The target is an anti-sigma-factor antagonist from Magnetococcus: MFELHVEGSSARLQLTGDLTIQQAAELKESCVQAVQSGDSLVLNLSGVTRIDLAGLQILCAMHRALVDEGKSLTLQGEIPKPFKETVHIAGFQGCLSADQTRLWK

We start from this nanobody, numbered sequentially along its chain: QVQLQESGGGLVAAGGSLRLSCAASGNIDNFIIMGWYRQAPGKERELVASIFINGRTKYADSVKGRFTISRDNAKNTVYLAMASLKPEDTAVYYCAAVPGGFLIPKGDEPSDYDYWGQGTQVTVSS

Predicted complex (target, then binder):
């Protein structure tokens, strides 16, 4: 379940459940809308149960779009512990800095 | 290790100008945000200006129109041009930076920044 709430220049994107290849079309659409909806994006991943390479690539594309437009991306809530390992193993460096340890500040 | 080094501080008369520089060294990629903070004696560290990798800038209200932040991405260097200086601008000025990562903080708070310089003293005499 992917919910986007826009208030003024701020957007909040809540992602719940699986972010896998099976959800890729819905996730991509939600991320595109989120990028277009304001100057800042607050992302809540606390309800995410699984993520695979397809999910990570879509989030990476969203990150790149926000950087290109000079928009912020902040986190609300906690990131489940398995995310750090999945992000590291999946090689998320292609959309981010070479400092792999900083993917999830 | 990433290190930030400020330069250009000093003593200047009110109404004068200074230009601060902050150069990054170490094994680093581009910083997504660079900025300047200042701390006067007995006060909290406060944002002066920040600049995003795409050129977007933010300024504290107290310095708008007098200070200009700029950056050279090829050199990982940030600058602060300070004009029309006032005694209340007297502070230690700190360079700060956010390395690339998935999250893109706003750059408005000290907790947003991972790397900090040692600071350079700016003293504006009346």
């Amino acid at each position: 379940m992917f919910e986007l709430h826009v208030e003024g220049s701020s957007a909040r994107l809540q992602l719940t459940g699986d972010l896998t290849i099976q959800q890729a079309a819905e996730l991509k659409e939600s991320c595109v809308q989120a990028v277009q909806s304001g100057d800042s994006l607050v992302l809540n991943l606390s309800g995410v149960t699984r993520i695979d390479l397809a999910g990570l690539q879509i989030l990476c594309a969203m990150h790149r779009a926000l950087v290109d437009e000079g928009k912020s991306l902040t986190l609300q809530g906690e990131i489940p512990k398995p995310f750090k390992e999945t992000v590291h193993i999946a090689g998320f460096q292609g959309c981010l800095s070479a400092d792999q340890t900083r993917l999830w500040k | 290790q990433v290190q930030l080094q400020e330069s250009g501080g000093g003593l200047v008369a009110a109404g004068g100008s200074l230009r601060l520089s902050c150069a990054a060294s170490g094994n680093i990629d581009n910083f997504i945000i660079m900025g300047w903070y200042r701390q006067a004696p007995g006060k909290e560290r406060e944002l002066v200006a920040s600049i995003f990798i795409n050129g977007r800038t933010k300024y504290a209200d107290s310095v708008k129109g007098r200070f200009t932040i700029s950056r050279d991405n090829a050199k990982n260097t940030v600058y602060l041009a300070m004009a029309s200086l006032k005694p209340e601008d007297t502070a230690v000025y700190y360079c700060a930076a956010v390395p690339g990562g998935f999250l893109i903080p706003k750059g408005d708070e000290p907790s947003d920044y991972d790397y900090w310089g040692q600071g350079t003293q700016v003293t504006v005499s009346s």

Every structure and outcome here comes from a computed prediction of the interface, and none from measurement.

## Mutant 1: F52R, P99R, G100L, F102W

The nanobody carrying F52R, P99R, G100L and F102W shows greatly reduced predicted binding. In the starting design, binder F102 in CDR3 nestles among target L43, L59, H63, L73, L96 and W104. Binder P99 and G100 only graze the target, while F52 in CDR2 rests against target V67 and G70. The mutant cannot be placed reliably, so we cannot single out a culprit. We keep the starting design.

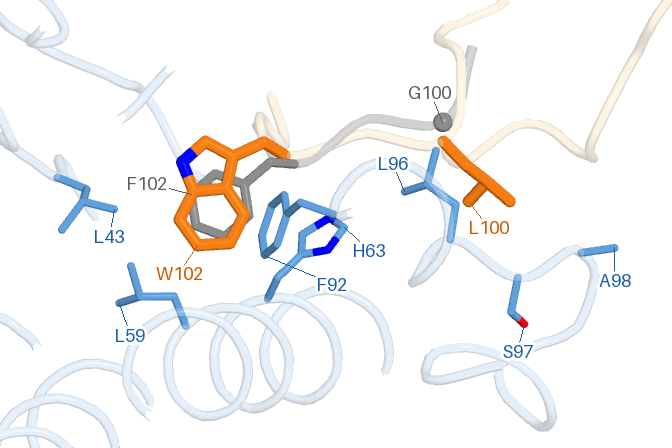
Binder edits F102W and G100L near target L59, H63 and S97, with old side chains gray, new ones orange and target residues blue. Dashes in these pictures mark polar contacts in a single prediction; the text follows the consensus of the predictions, so the two can differ.

## Mutant 2: L103Q

According to the prediction, L103Q makes the binder better at holding the target. The CDR3 leucine lay against target T74 and L75. Glutamine stays against L75 and adds a hydrogen bond to its backbone, which a leucine side chain cannot make and which plausibly explains the gain. Binder F102 also reaches target L75, while binder D29 leaves target A98. This becomes the running best.

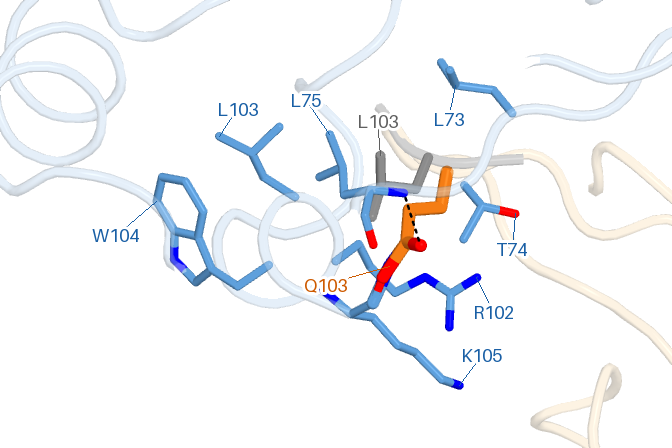
Binder edit L103Q beside target T74, L75 and K105.

## Mutant 3: F52R

With F52R, the interface is expected to become stronger. In the running best, this CDR2 phenylalanine no longer has a steady partner. Arginine lies against target G70 and hydrogen bonds to its backbone. Glycine leaves its backbone accessible, which may suit a long hydrogen bond donor. We carry F52R forward with L103Q.

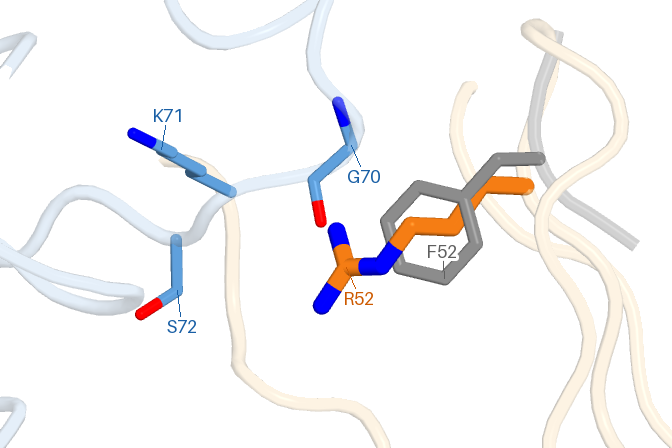
Binder edit F52R beside target G70, K71 and S72.

## Mutant 4: G100L

For G100L, predicted binding moves downward. Both glycine and leucine at this CDR3 position make a backbone hydrogen bond to target S97, so the new side chain adds no contact of its own. Elsewhere, binder F102 gains target L96 and binder Q103 loses its packing against target K105, an exchange that does not clearly explain the decline. We keep the glycine.

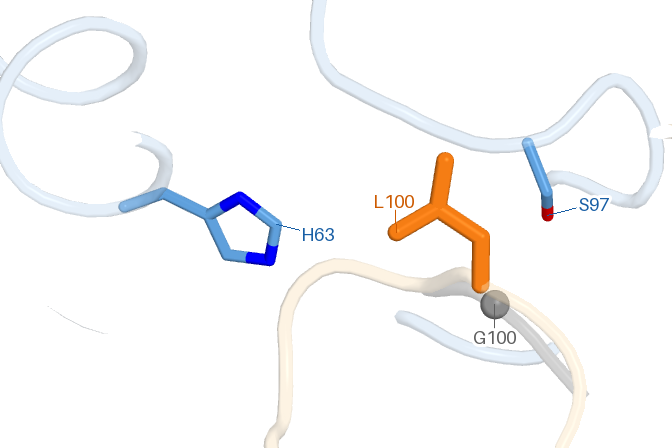
Binder edit G100L with target H63 and S97.

## Mutant 5: P105Q

The P105Q mutant shows sharply reduced binding in the prediction. This CDR3 proline only brushes target S72, L73 and R102, yet with glutamine no dependable complex emerges. Those light contacts hardly account for the loss. Proline restricts the backbone, so it may be holding the neighbouring binder residues in shape. It stays.

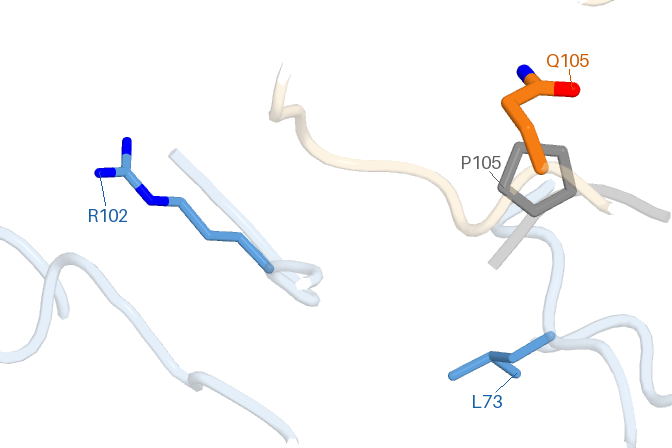
Binder edit P105Q near target L73 and R102.

## Mutant 6: R52Q

According to the prediction, R52Q makes the binder far worse at holding the target. Arginine bonded to the backbone of target G70, whereas glutamine scarcely reaches that residue. The binder shifts, and its R56 also loses a hydrogen bond to the same backbone. Glutamine can donate hydrogen bonds too, so arginine's reach or charge probably matters. We retain R52.

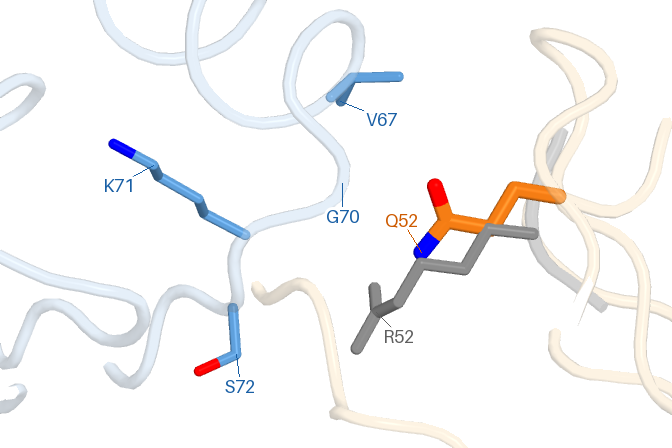
Binder edit R52Q with target V67, G70, K71 and S72.

## Mutant 7: I104R

Under I104R, the modelled interface becomes much weaker. Binder I104 in CDR3 fits against target H63, L66, V67, S72 and L73, and its backbone hydrogen bonds with that of L73. With arginine, the binder finds no convincing placement. A long, charged side chain probably suits this largely nonpolar patch poorly, and we leave the edit behind.

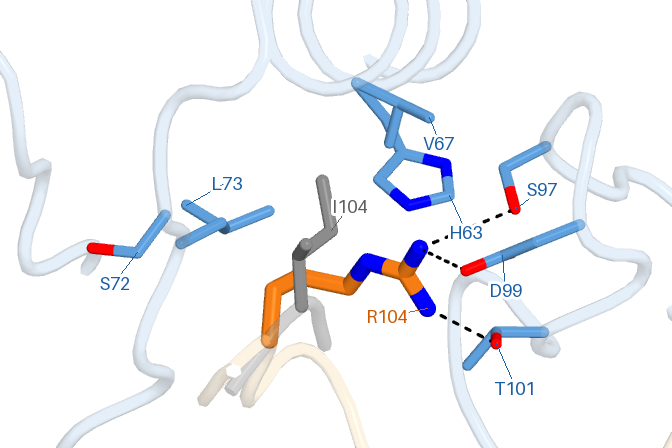
Binder edit I104R with target H63, V67, S72 and L73.

## Mutant 8: D114S

For D114S, predicted binding stays about level. The CDR3 aspartate formed a salt bridge with target R102, and serine has no lasting contact. Binder D29 now meets R102, while binder F102 loses target L103 and binder Q103 loses target K105. The salt bridge seems dispensable here, perhaps because water competes for such charges. The running best is unchanged.

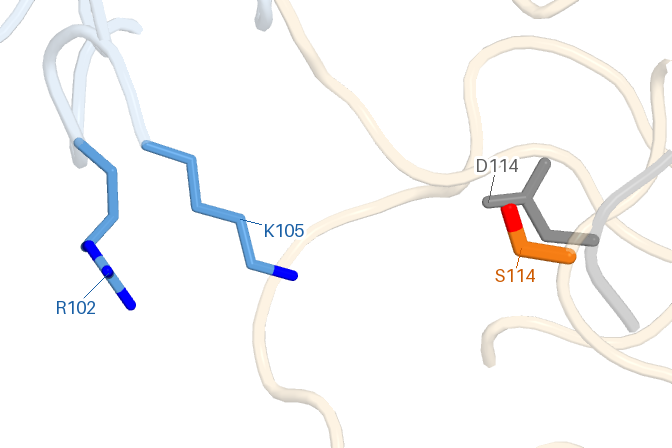
Binder edit D114S near target R102 and K105.

## Mutant 9: N54D, G101S, F102W, D114L

The mutant combining N54D, G101S, F102W and D114L shows far poorer predicted binding. Beforehand, binder N54 in CDR2 bonded to the backbone of target D68, the backbones of binder G101 and F102 bonded to target H63, and binder D114 paired with target R102. Afterwards, the arrangement is too uncertain to read. Aspartate might be repelled by target D68, and tryptophan might crowd the phenylalanine's pocket, but we cannot separate the effects. None of these edits is kept.

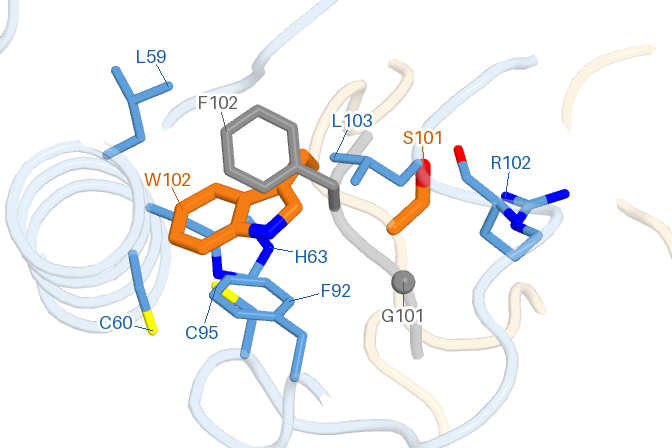
Binder edits F102W and G101S, laid onto the earlier design's pose, near target L59, H63 and R102.

## Mutant 10: F102Q

The prediction is that F102Q leaves the binder much less able to hold the target. Phenylalanine occupied a pocket lined by target L43, L59, H63, L73, L75, C95 and L103. With glutamine, no trustworthy pose appears. A polar amide is costly to bury among leucines and probably cannot replace the ring's hydrophobic packing. We keep F102.

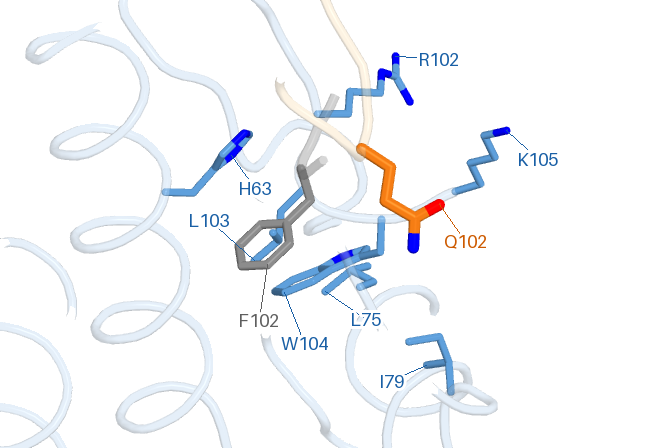
Binder edit F102Q with target H63, L75, L103 and W104.

## Mutant 11: F102W

With F102W alone, the interface is predicted to become weaker. Tryptophan stays in the pocket and preserves the backbone hydrogen bond to target H63, but it trades target L43 and C95 for F83 and W104. Next door, binder Q103 loses its hydrogen bond to target L75. The larger ring seems to fit at the price of disturbing its neighbour, so phenylalanine remains.

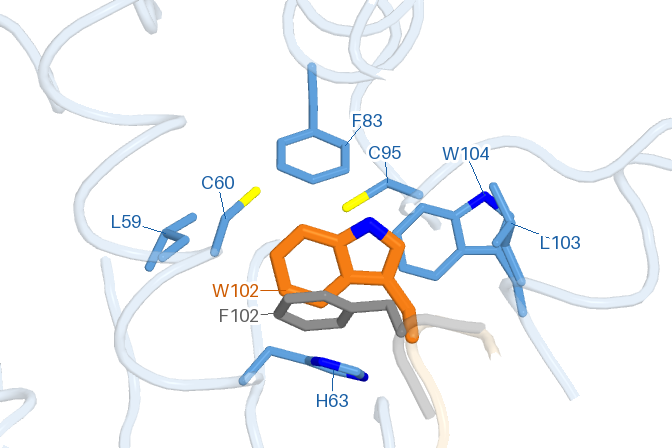
Binder edit F102W among target L59, H63, F83 and W104.

## Mutant 12: R56K, G100M, G101A, D114E

The mutant with R56K, G100M, G101A and D114E shows improved predicted binding. In CDR2, K56 still touches target G70 but gives up arginine's hydrogen bond there and its salt bridge with target D39. In CDR3, M100 exchanges a backbone hydrogen bond to target S97 for packing against target V67. Binder A101 keeps the backbone bond to target H63 and adds contact with target R102, while binder E114 preserves the salt bridge to that arginine.

Elsewhere, binder Y115 gains a hydrogen bond to target R102, and binder F102 swaps target L59 for L96. Replacing the glycines may steady the loop as well as add packing, but the credit belongs to the set. All four edits enter the running best.

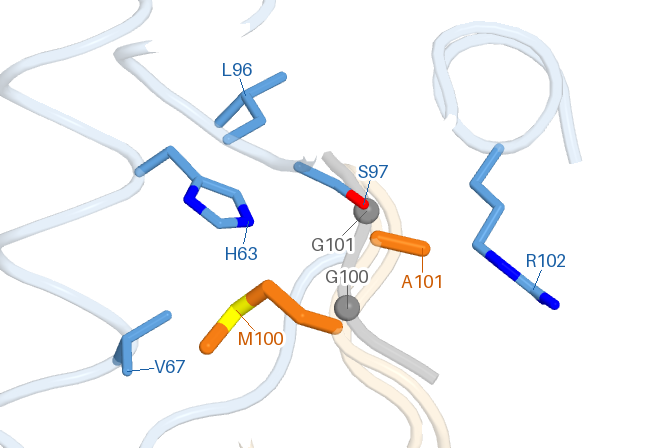
Binder edits G101A and G100M near target H63, V67, S97 and R102.

## Mutant 13: I104V

According to the prediction, I104V makes the binder far worse at holding the target. Valine is hydrophobic and branched like isoleucine, only a carbon smaller, yet the binder no longer settles into a credible position. This suggests that the patch around target H63, L66 and V67 needs a close fit as well as a nonpolar partner. Isoleucine stays.

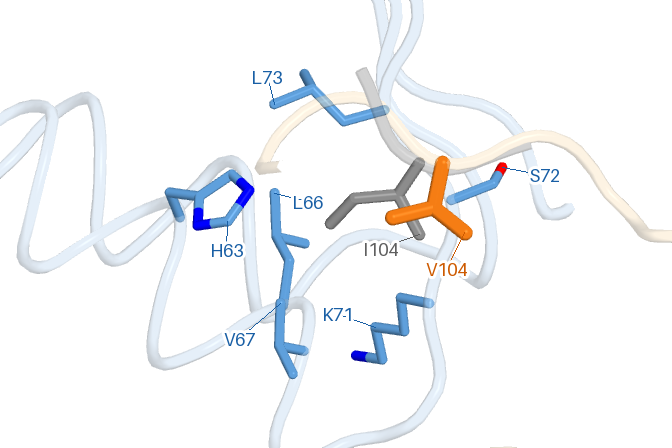
Binder edit I104V, laid onto the earlier design's pose, beside target H63, L66, V67 and L73.

## Mutant 14: I104T

Under I104T, we expect a much weaker interface. Threonine retains the backbone pairing with target L73 and adds hydrogen bonds to the backbones of target K71 and L73. However, isoleucine's packing disappears, and binder Q103 stops resting against target K105. The new polar bonds apparently cannot repay the lost nonpolar contact, and we drop the edit.

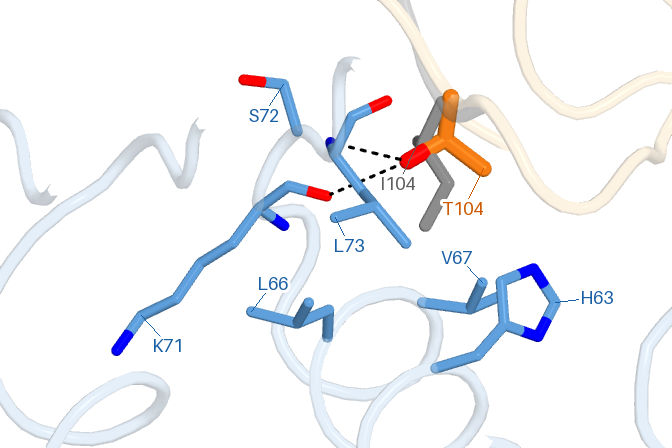
Binder edit I104T with target L66, V67, K71 and L73.

## Mutant 15: D108E

For D108E, computed binding shows no real movement either way. Neither aspartate nor glutamate at this CDR3 position engages the target consistently. Lengthening the side chain while keeping its charge would be expected to matter little at such a spot. We stay with the running best.

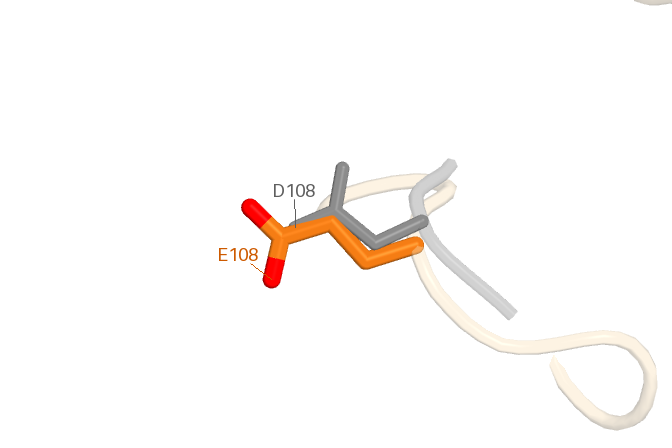
Binder edit D108E, with no target residue close enough to be drawn.

## Mutant 16: I104Q

The I104Q mutant shows a large drop in predicted binding. Where isoleucine sat against the target helix bearing H63, L66 and V67, glutamine yields no reliable complex to inspect. It has length to spare, but it is polar and differently shaped, which again suggests a need for a closely fitting hydrophobic side chain. We keep I104.

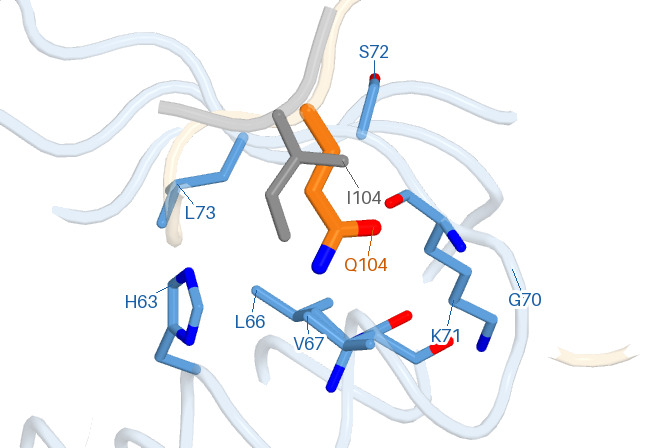
Binder edit I104Q, laid onto the earlier design's pose, near target H63, L66, V67 and L73.

## Mutant 17: D29S, Q103R, I104F, E114R

Together, D29S, Q103R, I104F and E114R are predicted to leave the binder with a far poorer hold. It adopts a different pose, with S29 in CDR1 hydrogen bonding to target E29 and binder F104 lying against target Q36, away from isoleucine's patch. Neither new arginine finds a steady partner, so binder Q103's bonds to target L75 and K105 are gone, as is binder E114's salt bridge. Extra bulk at 104 or positive charge near target R102 and K105 could contribute, though neither is isolated. We discard the set.

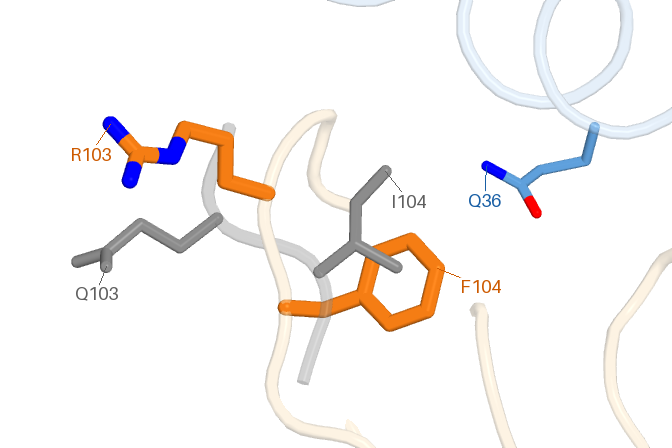
Binder edits I104F and Q103R with target Q36, the old binder laid onto the new pose.

## Mutant 18: R52L

For R52L, predicted binding heads steeply downward. Arginine lay against target G70 and bonded to its backbone, while with leucine the binder's position becomes uncertain. Leucine is shorter, uncharged and unable to donate that bond, which fits what we saw with phenylalanine and glutamine. Arginine stays.

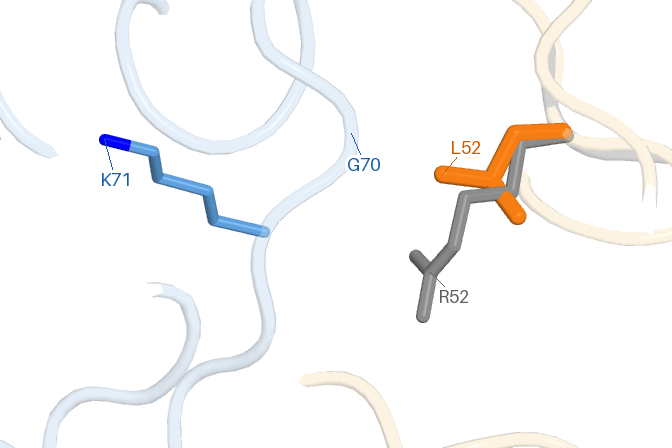
Binder edit R52L, laid onto the earlier design's pose, beside target G70 and K71.

## What this target wants

The best design overall is mutant 12, which carries F52R, R56K, G100M, G101A, L103Q and D114E and is predicted to bind far better than the start.

Here is its sequence: QVQLQESGGGLVAAGGSLRLSCAASGNIDNFIIMGWYRQAPGKERELVASIRINGKTKYADSVKGRFTISRDNAKNTVYLAMASLKPEDTAVYYCAAVPMAFQIPKGDEPSDYEYWGQGTQVTVSS

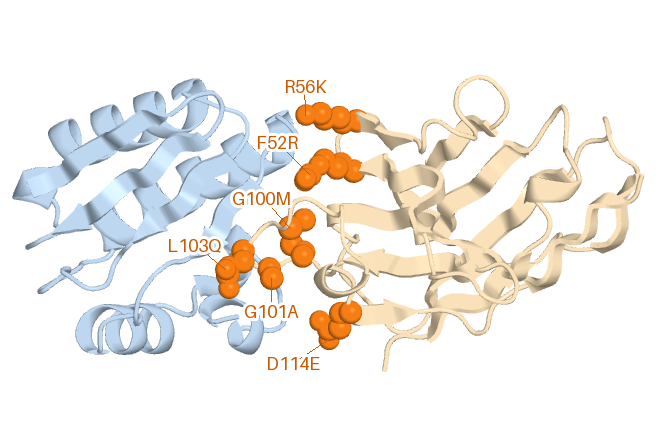
The whole final complex, with the target pale blue, the binder pale orange and the side chains that differ from the start as orange spheres.

The predictions favor a CDR3 built around closely fitting hydrophobic anchors. Binder F102 fills the target's leucine-rich pocket, and binder I104 covers the patch around target L66 and V67, with their backbones bonded to target H63 and L73, respectively. Around them, the preference is for side chains that can hydrogen bond to the target's backbone: glutamine at binder 103 for target L75 and K105, and arginine at binder 52 for target G70. Proline is favored at binder 105, probably for loop shape.

Binder K56, M100, A101 and E114 are favored as a group, although the salt bridge from position 114 looks optional, and aspartate and glutamate serve about equally at 108.

Finally, the predictions argue against glutamine or the larger tryptophan at binder 102, the shorter, uncharged residues tried at 52, and leucine as a lone edit at 100. Above all, they favor leaving binder I104 alone, since even the small step to valine carries a large predicted cost.